Scientist: The site on this HNH nuclease domain-containing protein mixes hydrophobic side chains with acidic ones, across helices and loops. How does a nanobody cover the greasy parts while accommodating the charges?

The target sequence is: METNSADNLARLYGELFVLLQQEEKLRQETERKLEKAKAVIDPRKQFNNWLKTNSGQTWKRKQFELQGSMCAACKTSLRFEDAVVHHVLPLKDFGSAANKPENFKLLHPGCNLAIGTKIVDF

The starting nanobody is: EVQLVESGGGLVQAGGSLRLSCAASGFTVSSRRMGWYRQAPGKQRVVVASIDSEGNTYYPDSVKGRFTISRDNAKNTVYLQMNSLKPEDTAVYYCAKFGQVYGDQKHWGQGTQVTVSS

Colleague: Every structure and binding effect we discuss is predicted by computation, not measured. Numbering is sequential along each chain, without an antibody scheme. Initially, the binder's CDR2 and nearby framework cover target Leu89 and Phe94, while CDR1 and CDR3 meet target Asp121. Each candidate is compared with the baseline, the best design so far.

Scientist: What does Q100R do in CDR3?

Colleague: It ranks better and becomes the baseline. Both glutamine and arginine rest against target Asp121, so the partner is unchanged. A positive side chain plausibly suits that carboxylate better than a neutral amide does.

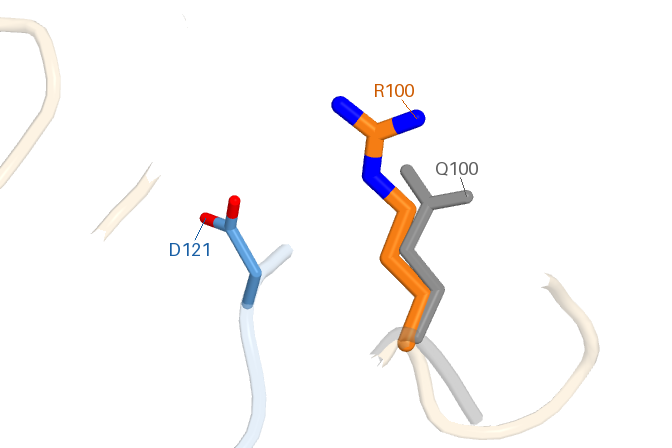
Q100R beside target Asp121, with the old side chain gray, the new one orange and target residues blue. In every panel, a dashed line is a polar contact in that particular model; the text follows the consensus of the predictions, so the two can differ.

Scientist: And V101P, next door?

Colleague: The predicted effect is positive, so proline is carried forward. Valine contacts target Ile115 and Val120 in the baseline; proline keeps both and adds Ala73 and Phe122. Its ring may fit this hydrophobic patch more fully while restricting the loop's flexibility.

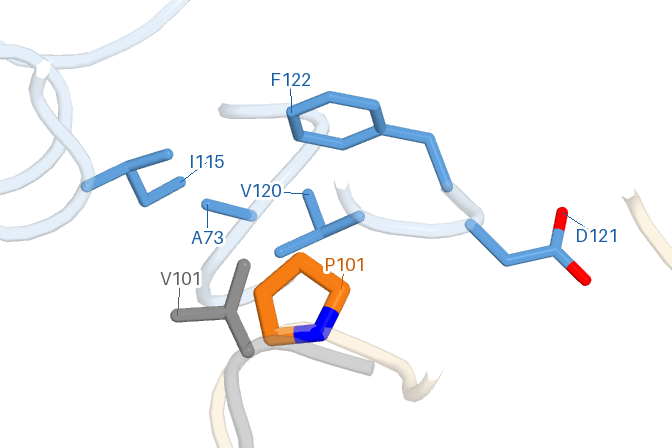
V101P with target Ala73, Ile115, Val120, Asp121 and Phe122.

Scientist: How about Y59V/P101L, spanning CDR2 and CDR3?

Colleague: It ranks about the same, and the baseline stays. Binder residue 59 only grazes target Phe94 and Ala97 either way. Leucine retains just Ile115 among proline's target partners, and binder Phe98 loses target Val120. The contacts don't explain why those losses are tolerated.

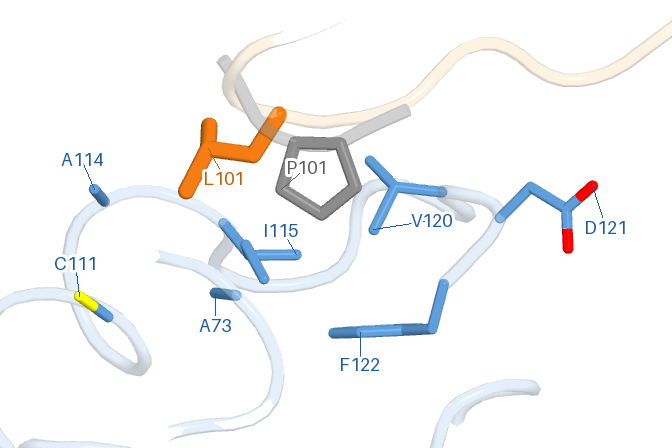
P101L with target Ala73, Cys111, Ala114, Ile115, Val120, Asp121 and Phe122.

Scientist: What about Y59M alone?

Colleague: The modelled interaction is essentially unchanged, so tyrosine remains. Flexible methionine skims target Phe94 and Ala97 as the aromatic ring does, suggesting that this side chain contributes little.

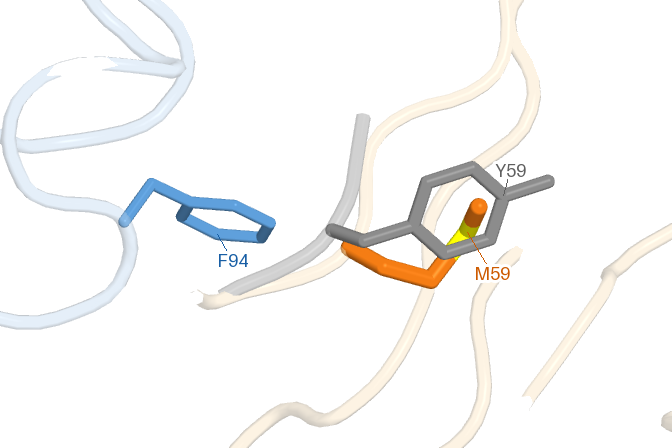
Y59M beside target Phe94.

Scientist: How does Y58W/P101S fare?

Colleague: It ranks far worse. In CDR2, tryptophan keeps tyrosine's contacts with target Leu89, Phe94, Lys100 and Asn103, and adds Glu102. In CDR3, serine gives up proline's hydrophobic contacts and merely brushes target Val120. Binder Phe98, Arg100 and Tyr102 lose target Val120, Asp121 and Ala73, respectively. Gains elsewhere, including a salt bridge from binder Arg33 to target Asp121, don't compensate. A small polar residue may unsettle CDR3, but this pair alone can't assign the blame.

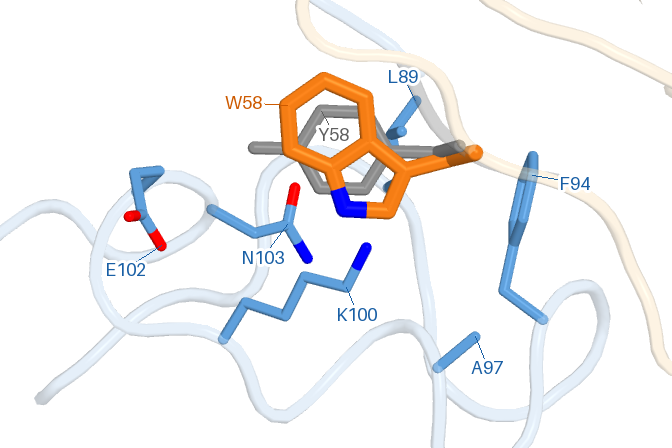
Y58W with target Leu89, Phe94, Ala97, Lys100, Glu102 and Asn103.

Scientist: What happens with R100H?

Colleague: The modelled interaction gets weaker, so arginine stays. Histidine lies against target Phe122 instead of Asp121, while binder Pro101 loses target Phe122 and binder Phe98 loses target Val120. Shorter and mostly neutral, histidine probably complements the aspartate less well.

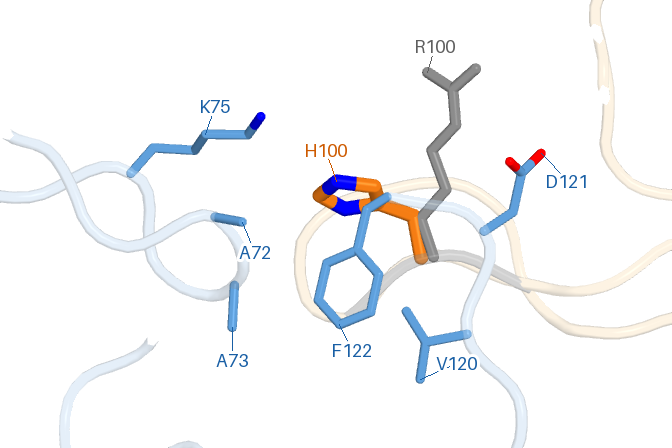
R100H with target Ala72, Ala73, Lys75, Val120, Asp121 and Phe122.

Scientist: And F98N/P101V, both in CDR3?

Colleague: The calculation strongly disfavors it. In the baseline, binder Phe98 covers target Ile119 and Val120, beside proline's patch. The candidate has no reliable placement, so its contacts are unknown. Trading an aromatic ring for a small amide may cost hydrophobic contact, and valine already ranks below proline, but their shares can't be separated.

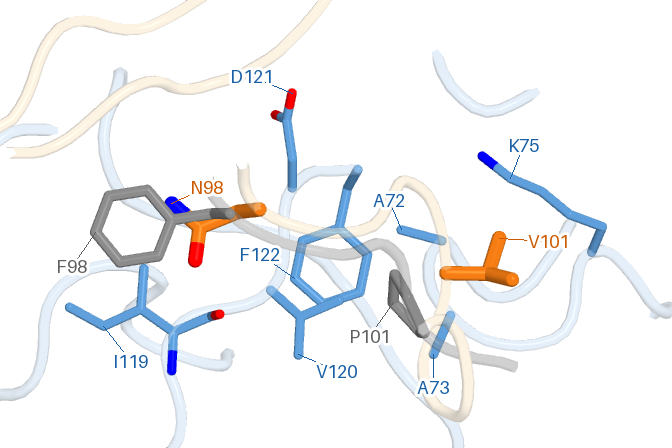
F98N/P101V with target Ala72, Ala73, Lys75, Ile119, Val120, Asp121 and Phe122.

Scientist: What does G99K do in that loop?

Colleague: Its predicted effect is large and negative. Binder Gly99 makes a backbone-to-backbone hydrogen bond with target Asp121. Lysine holds no consistent target contact, and binder Pro101 loses target Ile115. Despite the attractive charge, a side chain here may prevent the backbone from making that close approach.

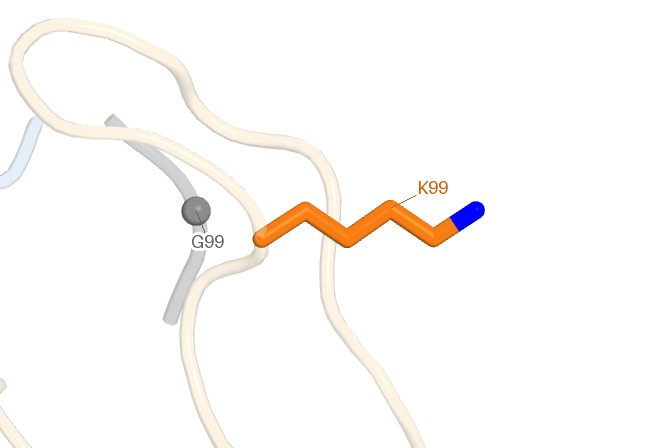
G99K, with the old binder laid onto the new pose and no target residue close enough to draw.

Scientist: How about S50D/F98Y, in CDR2 and CDR3?

Colleague: This pair is favored by the calculation and joins the baseline. Binder residue 50 still contacts target Leu89, and residue 98 still covers target Ile119 and Val120. Elsewhere, binder Arg100 gains hydrogen bonds to the target backbone at Asp121 and Phe122, while framework Val47 loses target Ile119. The added carboxylate and hydroxyl may subtly shift how the binder sits, though neither can be credited alone.

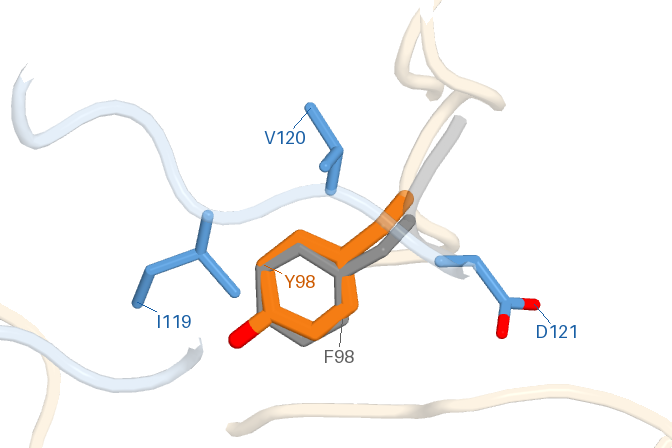
F98Y with target Ile119, Val120 and Asp121.

Scientist: What does Y58W do by itself?

Colleague: The ranking hardly moves, so tyrosine stays. The larger ring keeps target Leu89, Phe94 and Asn103 and adds Lys100 and Glu102, without a predicted benefit. This points toward P101S as the trouble in the earlier pair, although the baseline now differs.

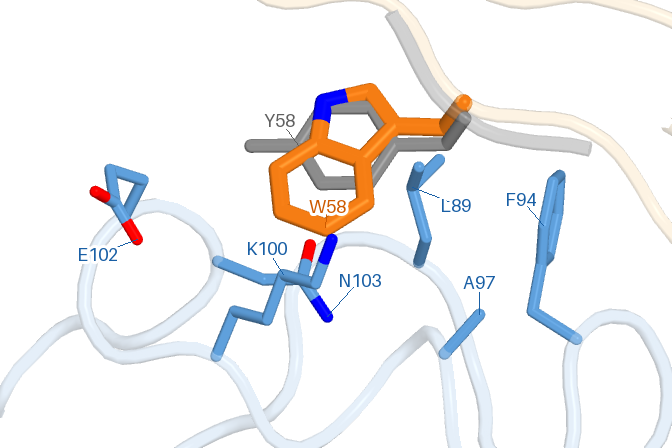
Y58W among target Leu89, Phe94, Ala97, Lys100, Glu102 and Asn103.

Scientist: And R33S, in CDR1?

Colleague: It ranks much worse. Binder Arg33 lies against target Asp121 and hydrogen-bonds to it through its own backbone. With serine, no dependable bound arrangement emerges. Serine has the same backbone groups, so the long, charged side chain probably matters.

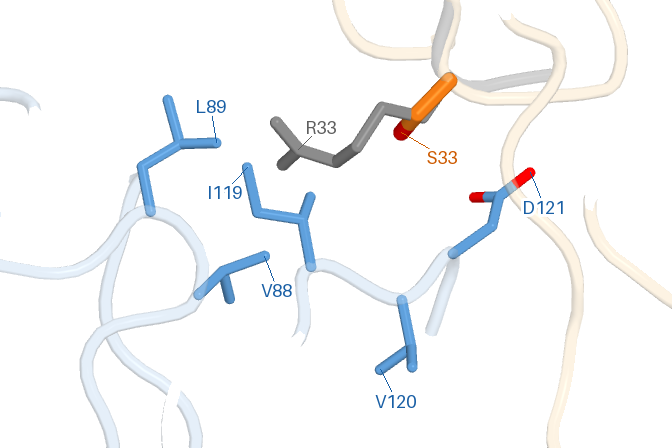
R33S laid onto the earlier design's pose, with target Val88, Leu89, Ile119, Val120 and Asp121.

Scientist: What about R33K?

Colleague: That replacement is also heavily disfavored by the calculation. Arginine's contacts with target Asp121 give way to an uncertain placement. Lysine preserves the positive charge, so charge alone appears insufficient; arginine's reach or flat guanidinium group may be needed.

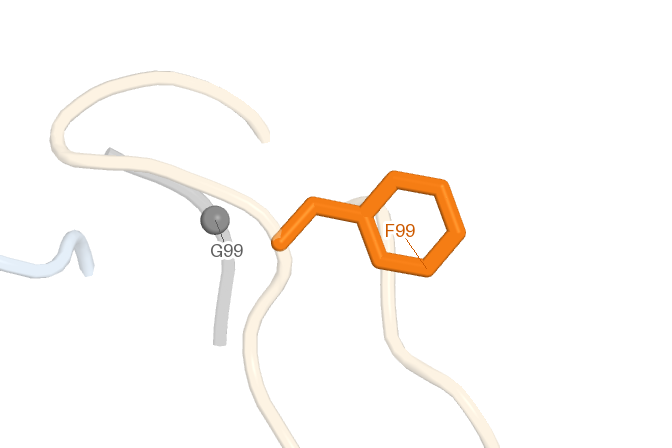
G99F, with no target residue close enough to draw.

Scientist: How does that compare with G99F, in CDR3?

Colleague: The modelled interaction gets much weaker with G99F. Glycine's backbone bond to target Asp121 can't be confirmed, because the candidate isn't placed with confidence. A bulky ring may crowd the loop or exclude a conformation open to glycine.

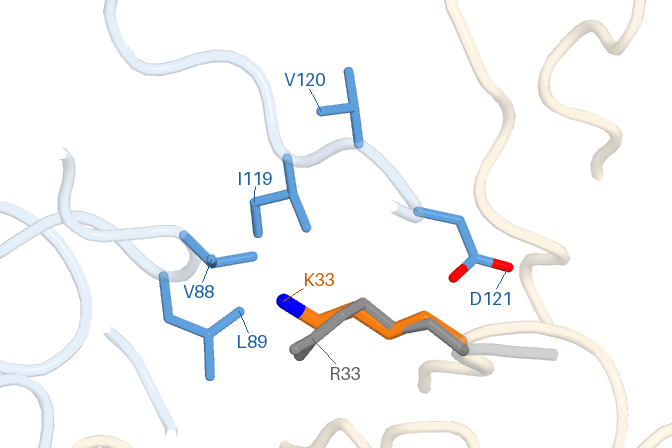
R33K laid onto the earlier design's pose, with target Val88, Leu89, Ile119, Val120 and Asp121.

Scientist: What comes of Y98F/Y102F, which removes hydroxyls from CDR3?

Colleague: The predicted effect is neutral, and both tyrosines remain. Binder residue 98 keeps target Ile119 and Val120. Binder residue 102 keeps target Ala73 and Cys111, exchanging Cys74 for Ala114 and Ile115, while binder Tyr58 gains target Lys100. The rings seem sufficient for these largely nonpolar surfaces.

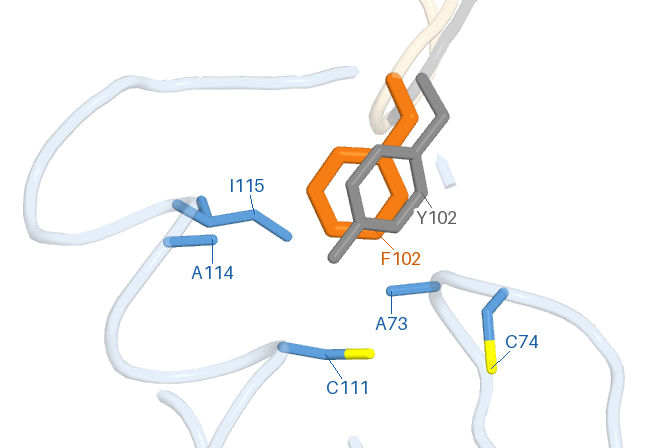
Y102F with target Ala73, Cys74, Cys111, Ala114 and Ile115.

Scientist: And G99H/R100Y?

Colleague: It ranks far worse. The baseline has glycine's backbone bond, plus arginine's salt bridge to target Asp121 and hydrogen bonds to the Asp121 and Phe122 backbone. The candidate yields no trustworthy complex. Added bulk at 99 and lost charge at 100 could both contribute.

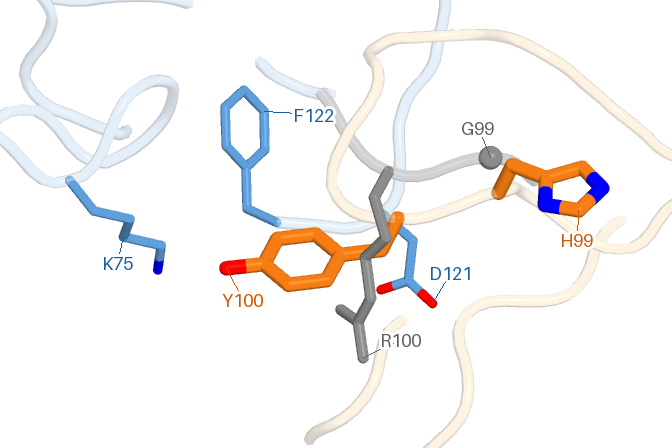
G99H/R100Y laid onto the earlier design's pose, with target Lys75, Asp121 and Phe122.

Scientist: How does Y58N fare in CDR2?

Colleague: It ranks about level, leaving the baseline in place. Asparagine keeps target Leu89 and Phe94, loses Asn103 and hydrogen-bonds to Lys100. Binder Val47 regains target Ile119, while binder Arg100 loses its salt bridge and its hydrogen bonds to the target backbone. Gains may offset losses, or those arginine bonds may matter less than they appear to.

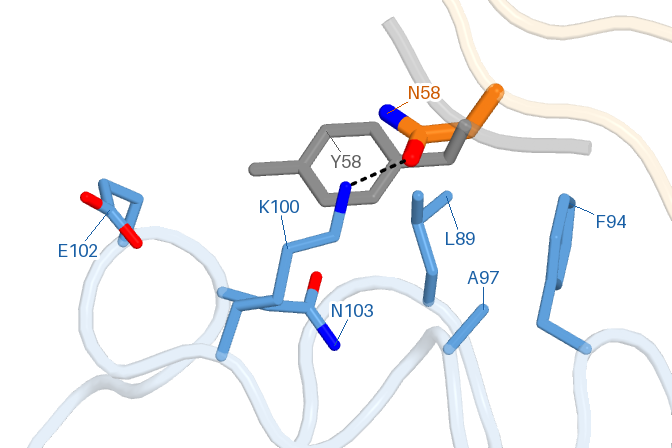
Y58N with target Leu89, Phe94, Ala97, Lys100, Glu102 and Asn103.

Scientist: What about G99N?

Colleague: The predicted effect is strongly negative. In place of glycine's backbone pairing with target Asp121, there is no reliable pose to inspect. Even a modest polar side chain fares poorly, supporting the inference that this position needs glycine's smallness or backbone freedom.

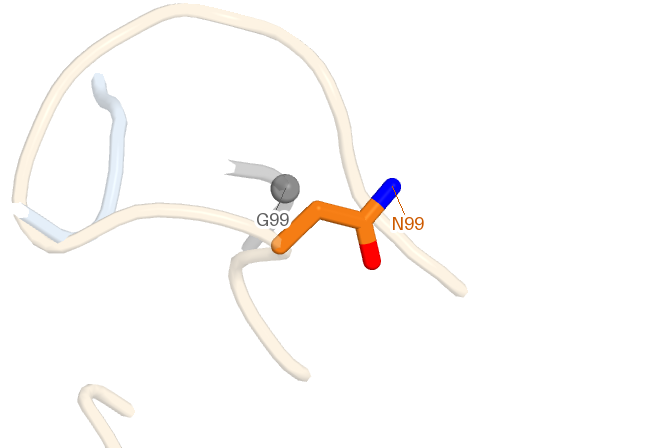
G99N laid onto the earlier design's pose, with no target residue close enough to draw.

Scientist: And Y59F?

Colleague: The calculation shows no real preference, so tyrosine stays. Either ring makes only glancing contact with target Phe94 and Ala97, and the hydroxyl appears dispensable.

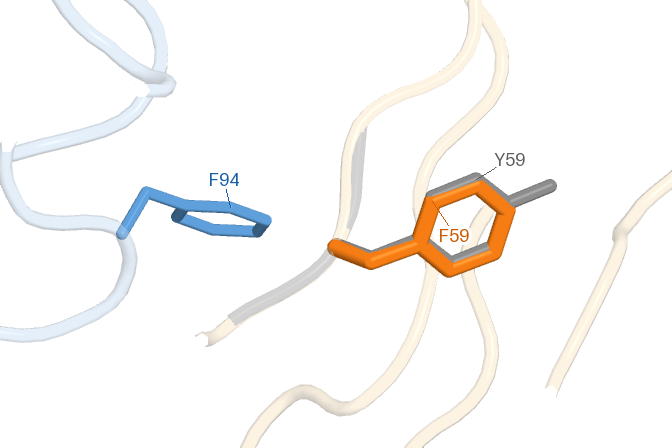
Y59F beside target Phe94.

Scientist: Which design ranks best overall?

Colleague: The one carrying S50D/F98Y/Q100R/V101P. It ranks far better than the start, and its interface is predicted with confidence.

Its sequence is: EVQLVESGGGLVQAGGSLRLSCAASGFTVSSRRMGWYRQAPGKQRVVVADIDSEGNTYYPDSVKGRFTISRDNAKNTVYLQMNSLKPEDTAVYYCAKYGRPYGDQKHWGQGTQVTVSS

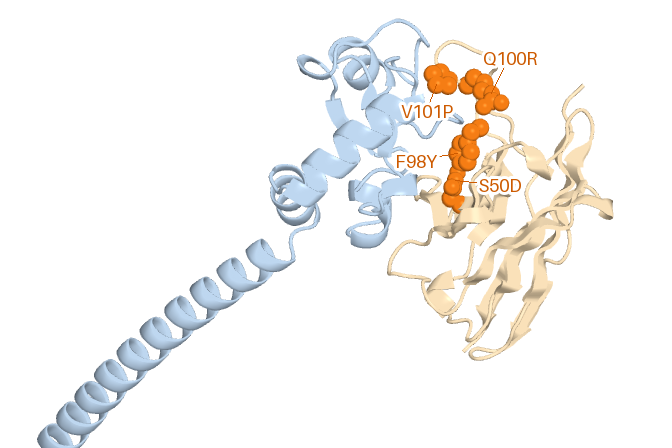
The whole final complex, with the target pale blue, the binder pale orange and side chains that differ from the start as orange spheres.

Scientist: So what does this target want from a binder?

Colleague: The predictions favor a close fit around target Asp121, with binder Arg33 and Gly99 supplying backbone hydrogen bonds and Arg100 supplying positive charge. Binder Arg32 also forms a salt bridge there, though no candidate tests it. On the neighboring hydrophobic surface, they favor proline at binder position 101 and accept tyrosine or phenylalanine at 98 and 102.

CDR2 looks more permissive. Position 58 covers target Leu89 and Phe94 as tyrosine, tryptophan or asparagine, and 59 tolerates several side chains. Binder Asp50 belongs to the best design, but its own contribution is never isolated.

The predictions argue against any side chain at binder position 99, serine or even lysine at 33, and histidine at 100. Small polar residues at 98 or 101 also look risky, although that evidence comes from paired replacements.